Tuning a nanobody against a bacterial Rrf2 family regulator

The surface this nanobody covers on its target, a bacterial Rrf2 family transcriptional regulator, is mostly helical. A helix near the start of the chain and one much further along present a patch rich in leucine and alanine, with aromatic side chains beside it. Short loops and charged residues line the edges.

Target sequence: MKYPTRLSDAVHIMAFIALNPVERLSSDKIAESIHTNPAYVRQLMSALRKAGLLLSTKGHPRPELARAPRDITLLAAYQALEGSKPLLHQDTHTNPACGVGVNIQLALRDCYDLVQAQAEEAMRRITLQEILDRYAAKLAASQGSLCVQDKHQEQTPDKAPASSPASSPDGSA

Starting nanobody (VHH): EVQLVESGGGLVQTGDSLRLSCAASGSTFTFLYMAWFRQAPGKQRELVARVINDYDIGYADFAKVRFTISRDTAKQTVYLQMSSLRPEDTAVYYCAVFENWDAYWGQGTQVTVSS

Nothing here is measured: the structures are predictions, and every statement about binding is drawn from them. Residues are numbered sequentially along each chain, without an antibody numbering scheme. Each mutant is built on and compared with the reference, the best design so far, which at first is the starting nanobody.

The first mutant, F29S in the binder's CDR1 loop, ranks about level with the reference. Phe29 lies against the target's Glu23 and Arg24, whereas serine finds no lasting partner. The ring's contact with these charged residues apparently adds little, and the reference stays.

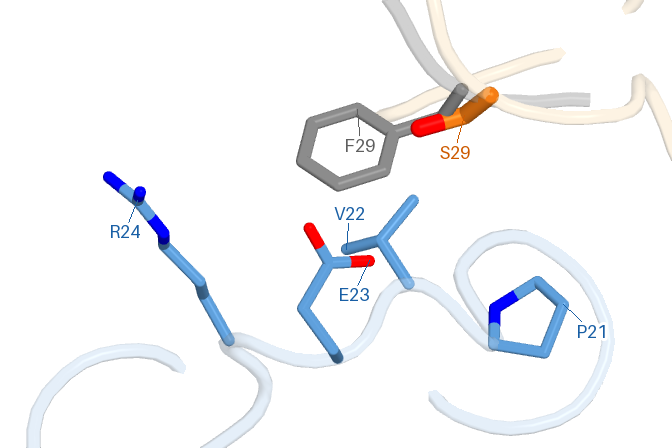
F29S beside target Pro21, Glu23 and Arg24, with the old side chain gray, the new one orange and the target's residues blue. Only one of the repeated predictions is pictured each time, with dashes for its possible hydrogen bonds; the description keeps to bonds found in a majority of the models.

L32W in CDR1, together with Y55H in CDR2, gives a poorer predicted binder. Leu32 rests on target Leu19, Asn20 and Pro21, while Tyr55 only grazes target Ala68 and Arg70. The mutant cannot be placed reliably on the target. Tryptophan may be too bulky here, but either mutation could be responsible, and both are dropped.

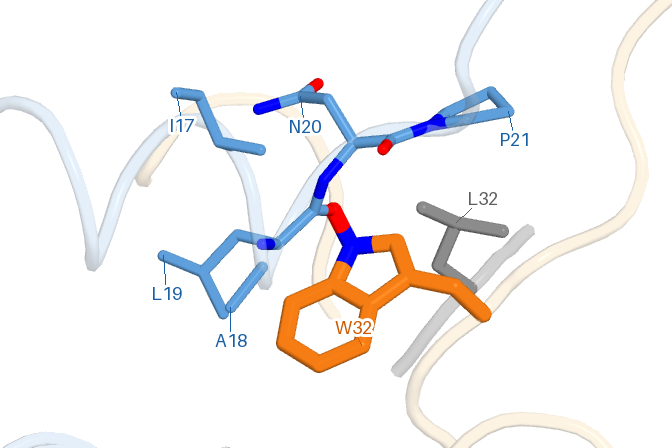
L32W with target Leu19, Asn20 and Pro21.

Y33V, in CDR1, is a large predicted loss. Tyr33 does two jobs, touching the target's nonpolar Leu19 and hydrogen bonding to its Asp133. Valine has neither the reach nor the hydroxyl for that combination, which may be why no convincing complex emerges.

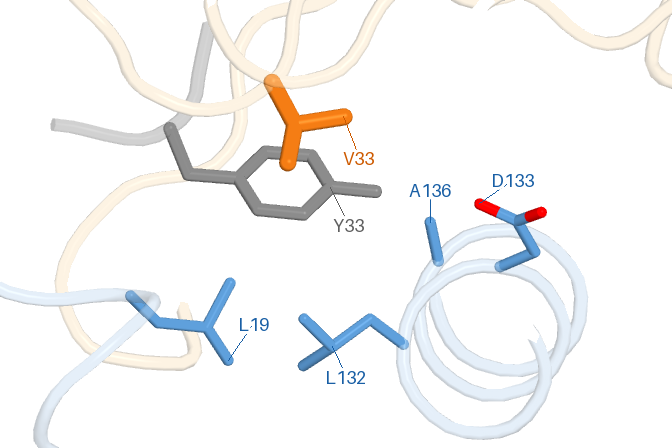
Y33V with target Leu19, Leu132, Asp133 and Ala136.

Y33A also ranks lower, though by less than valine. Again the binding arrangement is uncertain, so contacts cannot explain the gap between the two. Both results suggest that a small nonpolar side chain cannot cover for tyrosine's ring and hydrogen bond. Tyr33 stays.

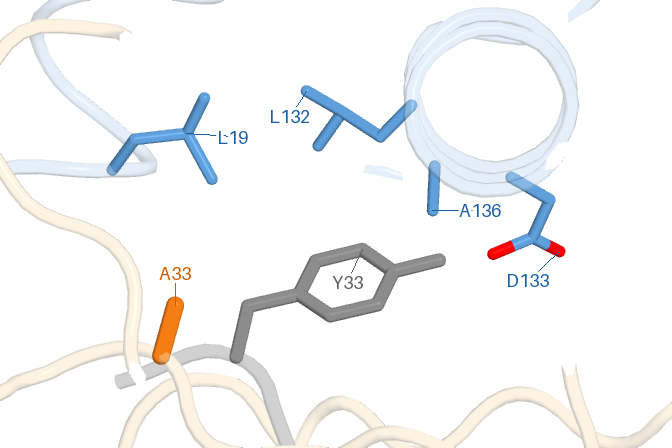
Y33A with target Leu19, Leu132, Asp133 and Ala136.

The CDR3 double mutant F98L and E99L is a better predicted binder. Phe98 contacts target Ala136 and Leu139, while Leu98 meets Leu19 and Tyr135 instead. Glu99 forms a salt bridge with target Arg24, which Leu99 gives up to lie against Pro21. The nanobody also moves, bringing its Ile52 and Asp56 onto target Pro69 and letting Asp56 hydrogen bond to the backbone of target Arg70. A better overall fit may outweigh the lost charge pair, though neither mutation can be credited alone. This mutant becomes the reference.

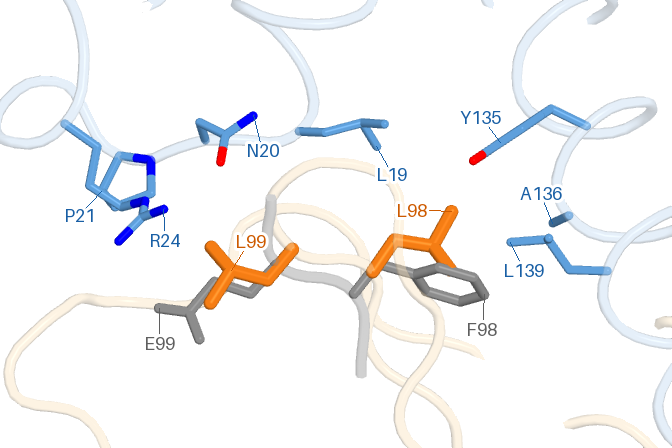
F98L and E99L with target Leu19, Pro21, Arg24, Tyr135, Ala136 and Leu139.

W101L, in CDR3, ranks far lower. Trp101 nestles among target Ala15, Phe16, Leu19 and Tyr135 and hydrogen bonds to Ser33. Leucine keeps much of that company, including the bond from its own backbone to Tyr135, and touches His12 in place of Ala15. But the Ser33 bond goes, the nanobody shifts, and its Asp56 loses the bond to the target's Arg70 backbone. This pocket seems to need more than hydrophobicity, favoring a broad ring with a hydrogen bond donor. Trp101 is retained.

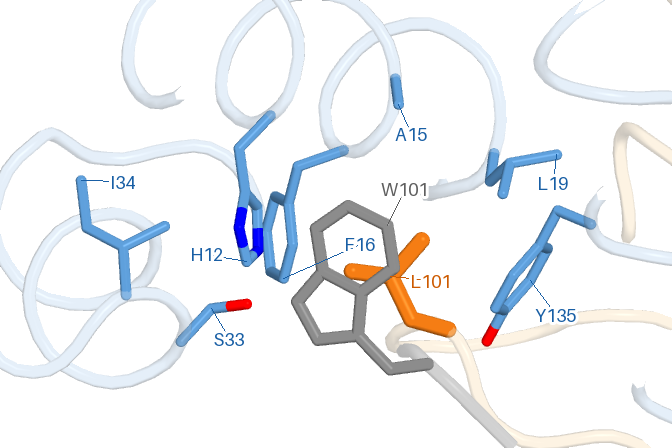
W101L with target His12, Ala15, Phe16, Leu19, Ser33 and Tyr135.

Pairing F29L with L32Y brings a predicted loss. In the current reference, Phe29 touches target Pro21, Glu23 and Arg24, none of which Leu29 holds steadily. Tyr32 keeps leucine's contacts with target Asn20 and Pro21 but loses Leu19, and the binder's Asp56 slides from target Pro69 to Gln129. The earlier tolerance of serine at position 29 casts suspicion on Tyr32, without isolating it. Neither mutation is kept.

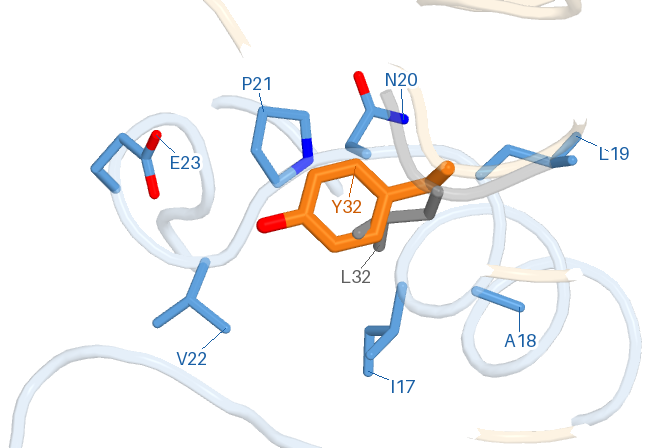
L32Y with target Leu19, Asn20, Pro21 and Glu23.

R50Y, in CDR2, makes a much poorer predicted binder. Arg50 runs along target Gln129 and Asp133 and forms a salt bridge with the latter. With tyrosine, the prediction settles on no dependable placement. The likely trouble is a lost positive charge combined with a rigid ring where a flexible chain fits.

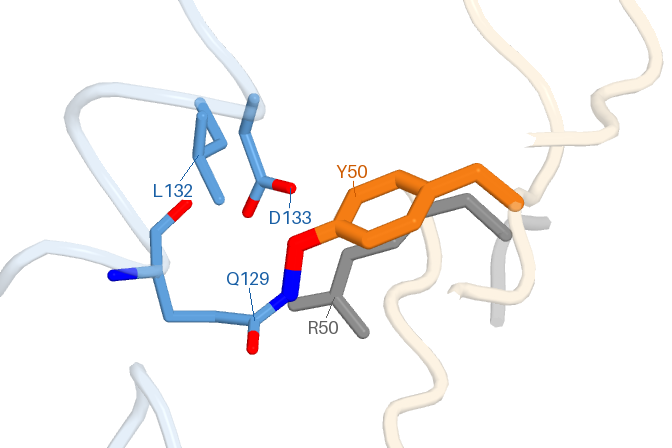
R50Y with target Gln129, Leu132 and Asp133.

R50G ranks lower too, although less severely. Glycine hardly reaches target Gln129 and Asp133, and the salt bridge is gone. The nanobody resettles, with its Tyr33 gaining contact with target Leu132 and Asp133 and its Phe37 with target Ala137. Meanwhile, hydrogen bonds from its Asp56 and Asn100 to target Arg70 and Asn20 disappear. An empty space may be easier to accommodate than a ring, but neither replaces the charge, so Arg50 remains.

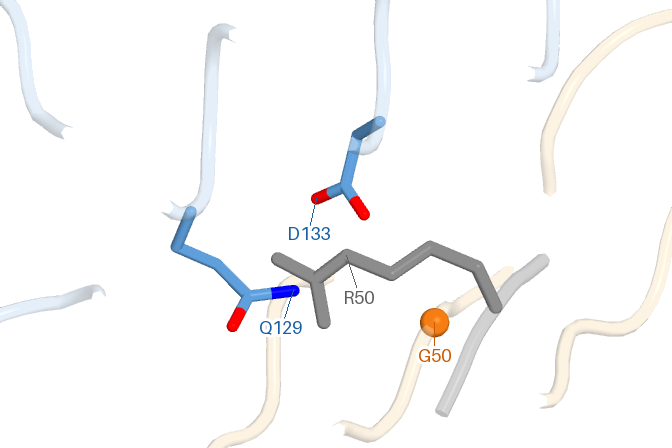
R50G with target Gln129 and Asp133.

With Y33R, the design ranks far below the reference. Tyr33 here lies on target Leu19 and Ala136 and bonds to Asp133. Arginine could in principle pair with that aspartate, yet the mutant has no trustworthy modelled complex. Taken with valine and alanine, this suggests that the site favors tyrosine's particular mix of flat nonpolar surface and polar tip. The mutation is discarded.

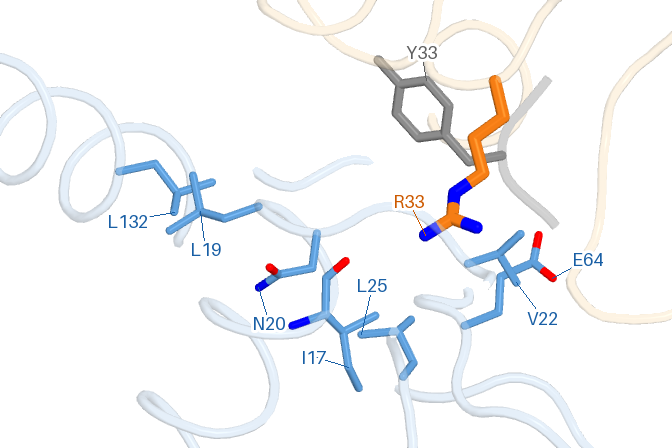
Y33R with target Ile17, Leu19, Asn20 and Leu132.

L99F leaves the ranking essentially unchanged. Leu99 touches target Pro21, and phenylalanine keeps that contact while extending to Arg24. There seems to be room for a ring, but the added contact brings no clear predicted benefit, and the reference keeps leucine.

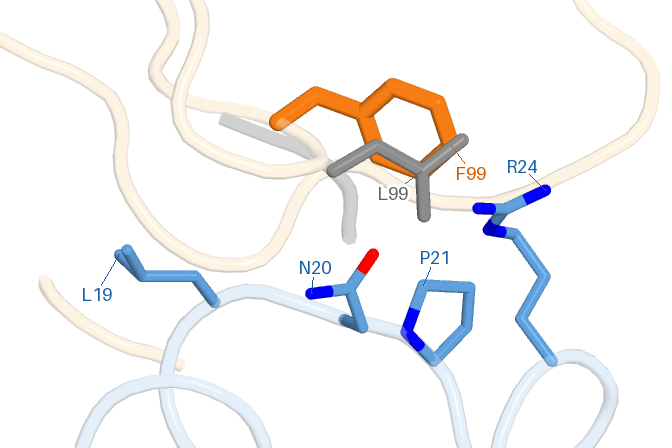
L99F with target Leu19, Asn20, Pro21 and Arg24.

D102W, in CDR3, is a poorer predicted binder. Asp102 only brushes target Tyr135 and Leu139. Tryptophan reaches Val148 and Gln149, further along the target chain, and the nanobody changes position. Those new contacts may come at the expense of the fit on the main patch, though the contacts alone do not show why. Asp102 stays.

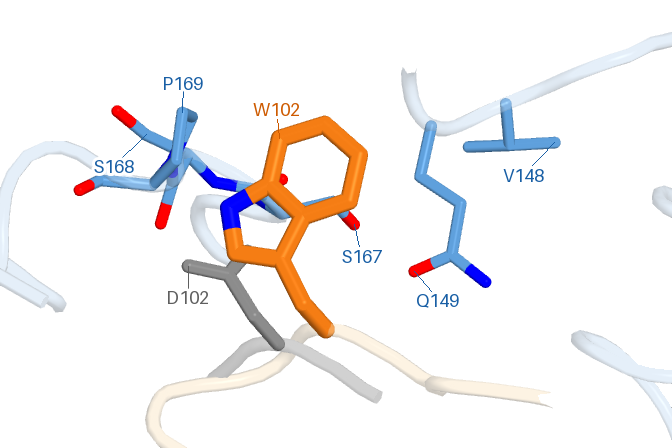
D102W with target Val148 and Gln149.

L32P is a predicted gain. Proline touches the same target residues as leucine: Leu19, Asn20 and Pro21. The difference appears in CDR3 as the nanobody shifts, with the backbone of its Asn100 trading a hydrogen bond to target Asn20 for one to the backbone of Leu19. Compact, rigid proline may hold CDR1 in a suitable shape, which would fit the lower ranks of both mutants carrying a large aromatic here. Pro32 joins the reference.

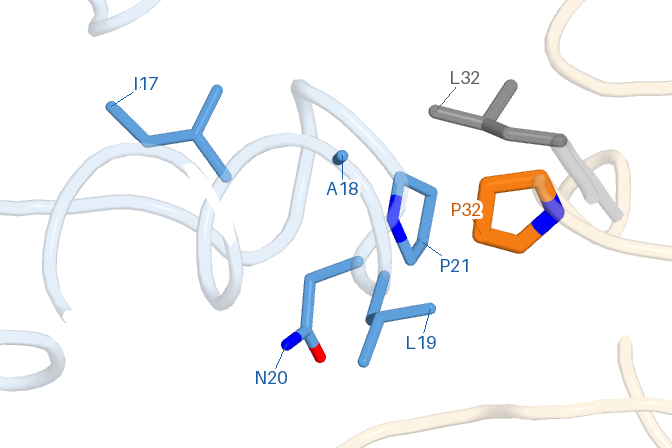
L32P with target Leu19, Asn20 and Pro21.

I52M, in CDR2, ranks higher. Ile52 contacts target Pro69, whereas methionine extends to Ala18, Gln129 and Leu132, and the binder's Tyr33 now meets Leu132 as well. In exchange, the binder's Tyr55 loses its hold on target Ala68 and Arg70, and its Asp56 leaves Pro69. A longer, unbranched side chain probably fills the space between the two helices well enough to repay those losses at the edge. Met52 is carried forward.

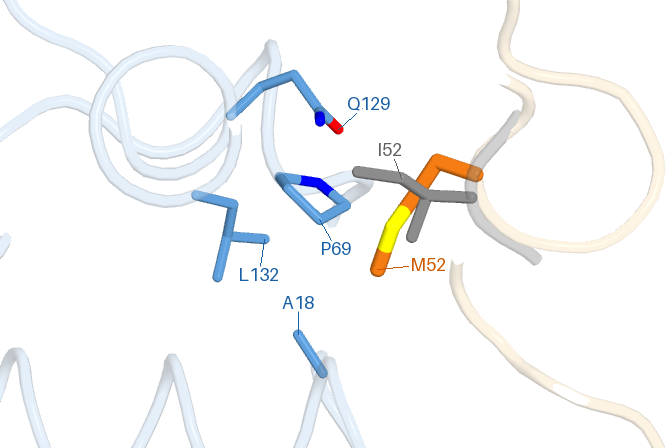
I52M with target Ala18, Pro69, Gln129 and Leu132.

L98K produces a large predicted loss. Leu98 sits against target Leu19, Tyr135 and Ala136, a largely nonpolar cluster, and the lysine mutant cannot be positioned with any certainty. Keeping the same arrangement would presumably bury a charge with no acidic partner among those residues. The reference keeps Leu98.

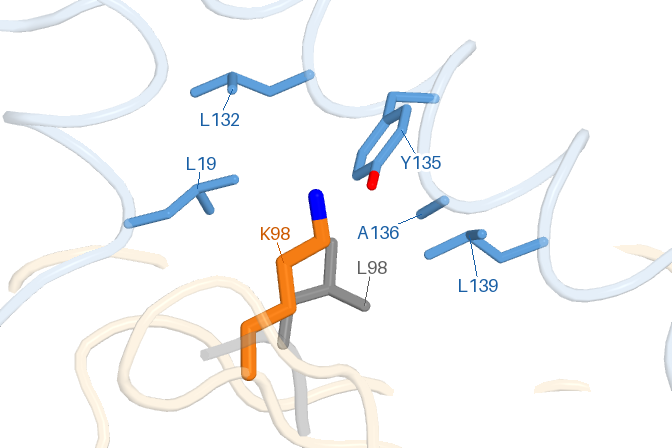
L98K, overlaid on the reference's binding position, with target Leu19, Tyr135 and Ala136.

A103I, in CDR3, is neither a predicted gain nor a loss. Alanine and isoleucine both contact target Leu139, and the larger side chain picks up no other partner. Alanine appears sufficient and stays.

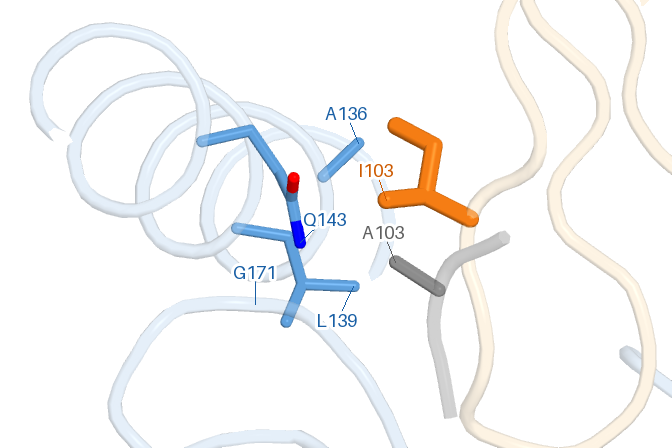
A103I with target Ala136, Leu139 and Gln143.

N100D yields a better predicted binder. Asn100 is linked backbone to backbone with target Leu19. Aspartate instead forms salt bridges with target Arg24 and Lys29, hydrogen bonds to Asn20 and leans on Phe16. Nearby, the binder's Leu99 gains contact with target Asn20 and Arg24, and its Trp101 now bonds to the backbone of Ser33 instead of the side chain. Since asparagine and aspartate are nearly the same size, the negative charge facing two basic residues is the likely cause. The mutation is kept.

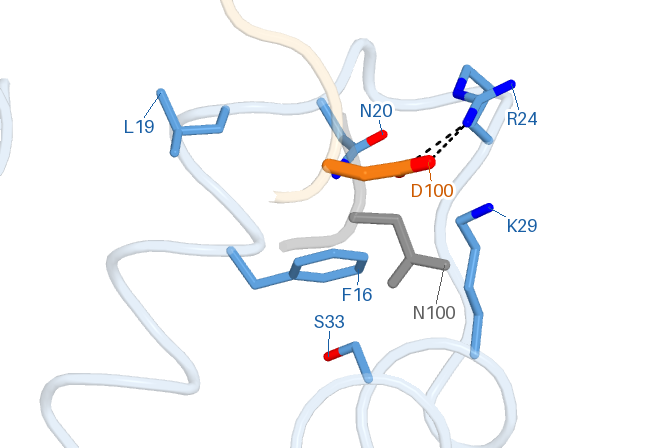
N100D with target Phe16, Asn20, Arg24, Lys29 and Ser33.

That mutant is the best design overall, carrying L32P, I52M, F98L, E99L and N100D. It ranks far higher than the starting nanobody, and its interface is predicted with confidence.

Final sequence: EVQLVESGGGLVQTGDSLRLSCAASGSTFTFPYMAWFRQAPGKQRELVARVMNDYDIGYADFAKVRFTISRDTAKQTVYLQMSSLRPEDTAVYYCAVLLDWDAYWGQGTQVTVSS

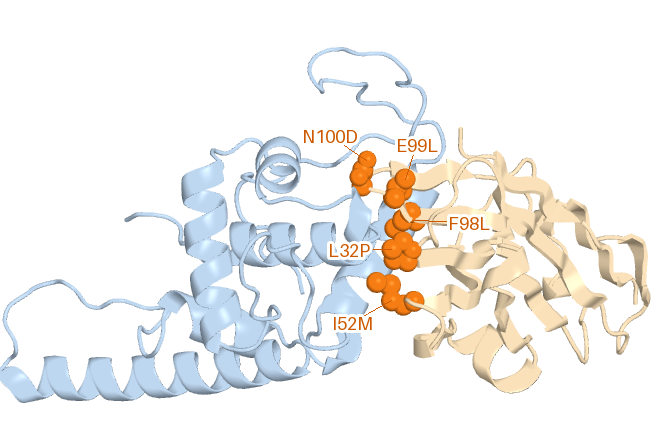
The final complex, with the target pale blue, the binder pale orange and the side chains that differ from the start as orange spheres.

The predictions favor a binder that covers the target's Leu19 and its neighbors with nonpolar side chains and matches the charges around them. Binder positions 33, 50 and 101 appear to anchor the interface. Position 33 favors tyrosine, spanning target Leu19 and Asp133. Position 50 favors arginine, pairing with that same aspartate, and position 101 favors tryptophan, filling the pocket by target Phe16 and Tyr135 while bonding to Ser33.

Around these anchors, the preferred binder has a compact proline at 32, a flexible methionine at 52 reaching target Leu132, and an aspartate at 100 facing target Arg24 and Lys29. Leucines at 98 and 99 are favored as a pair, with phenylalanine about as good at 99. Serine at 29 and isoleucine at 103 each make little difference where tried.

The predictions argue against shrinking the anchors, swapping tyrosine and arginine at 33 or 50, placing lysine in the nonpolar site at 98, or adding tryptophan at 102. Large aromatics at 32 also look unfavorable, although they appear only alongside other mutations. On this surface, added bulk alone brings no predicted gain, and the favored side chains are those whose shape and charge suit the target residues they face.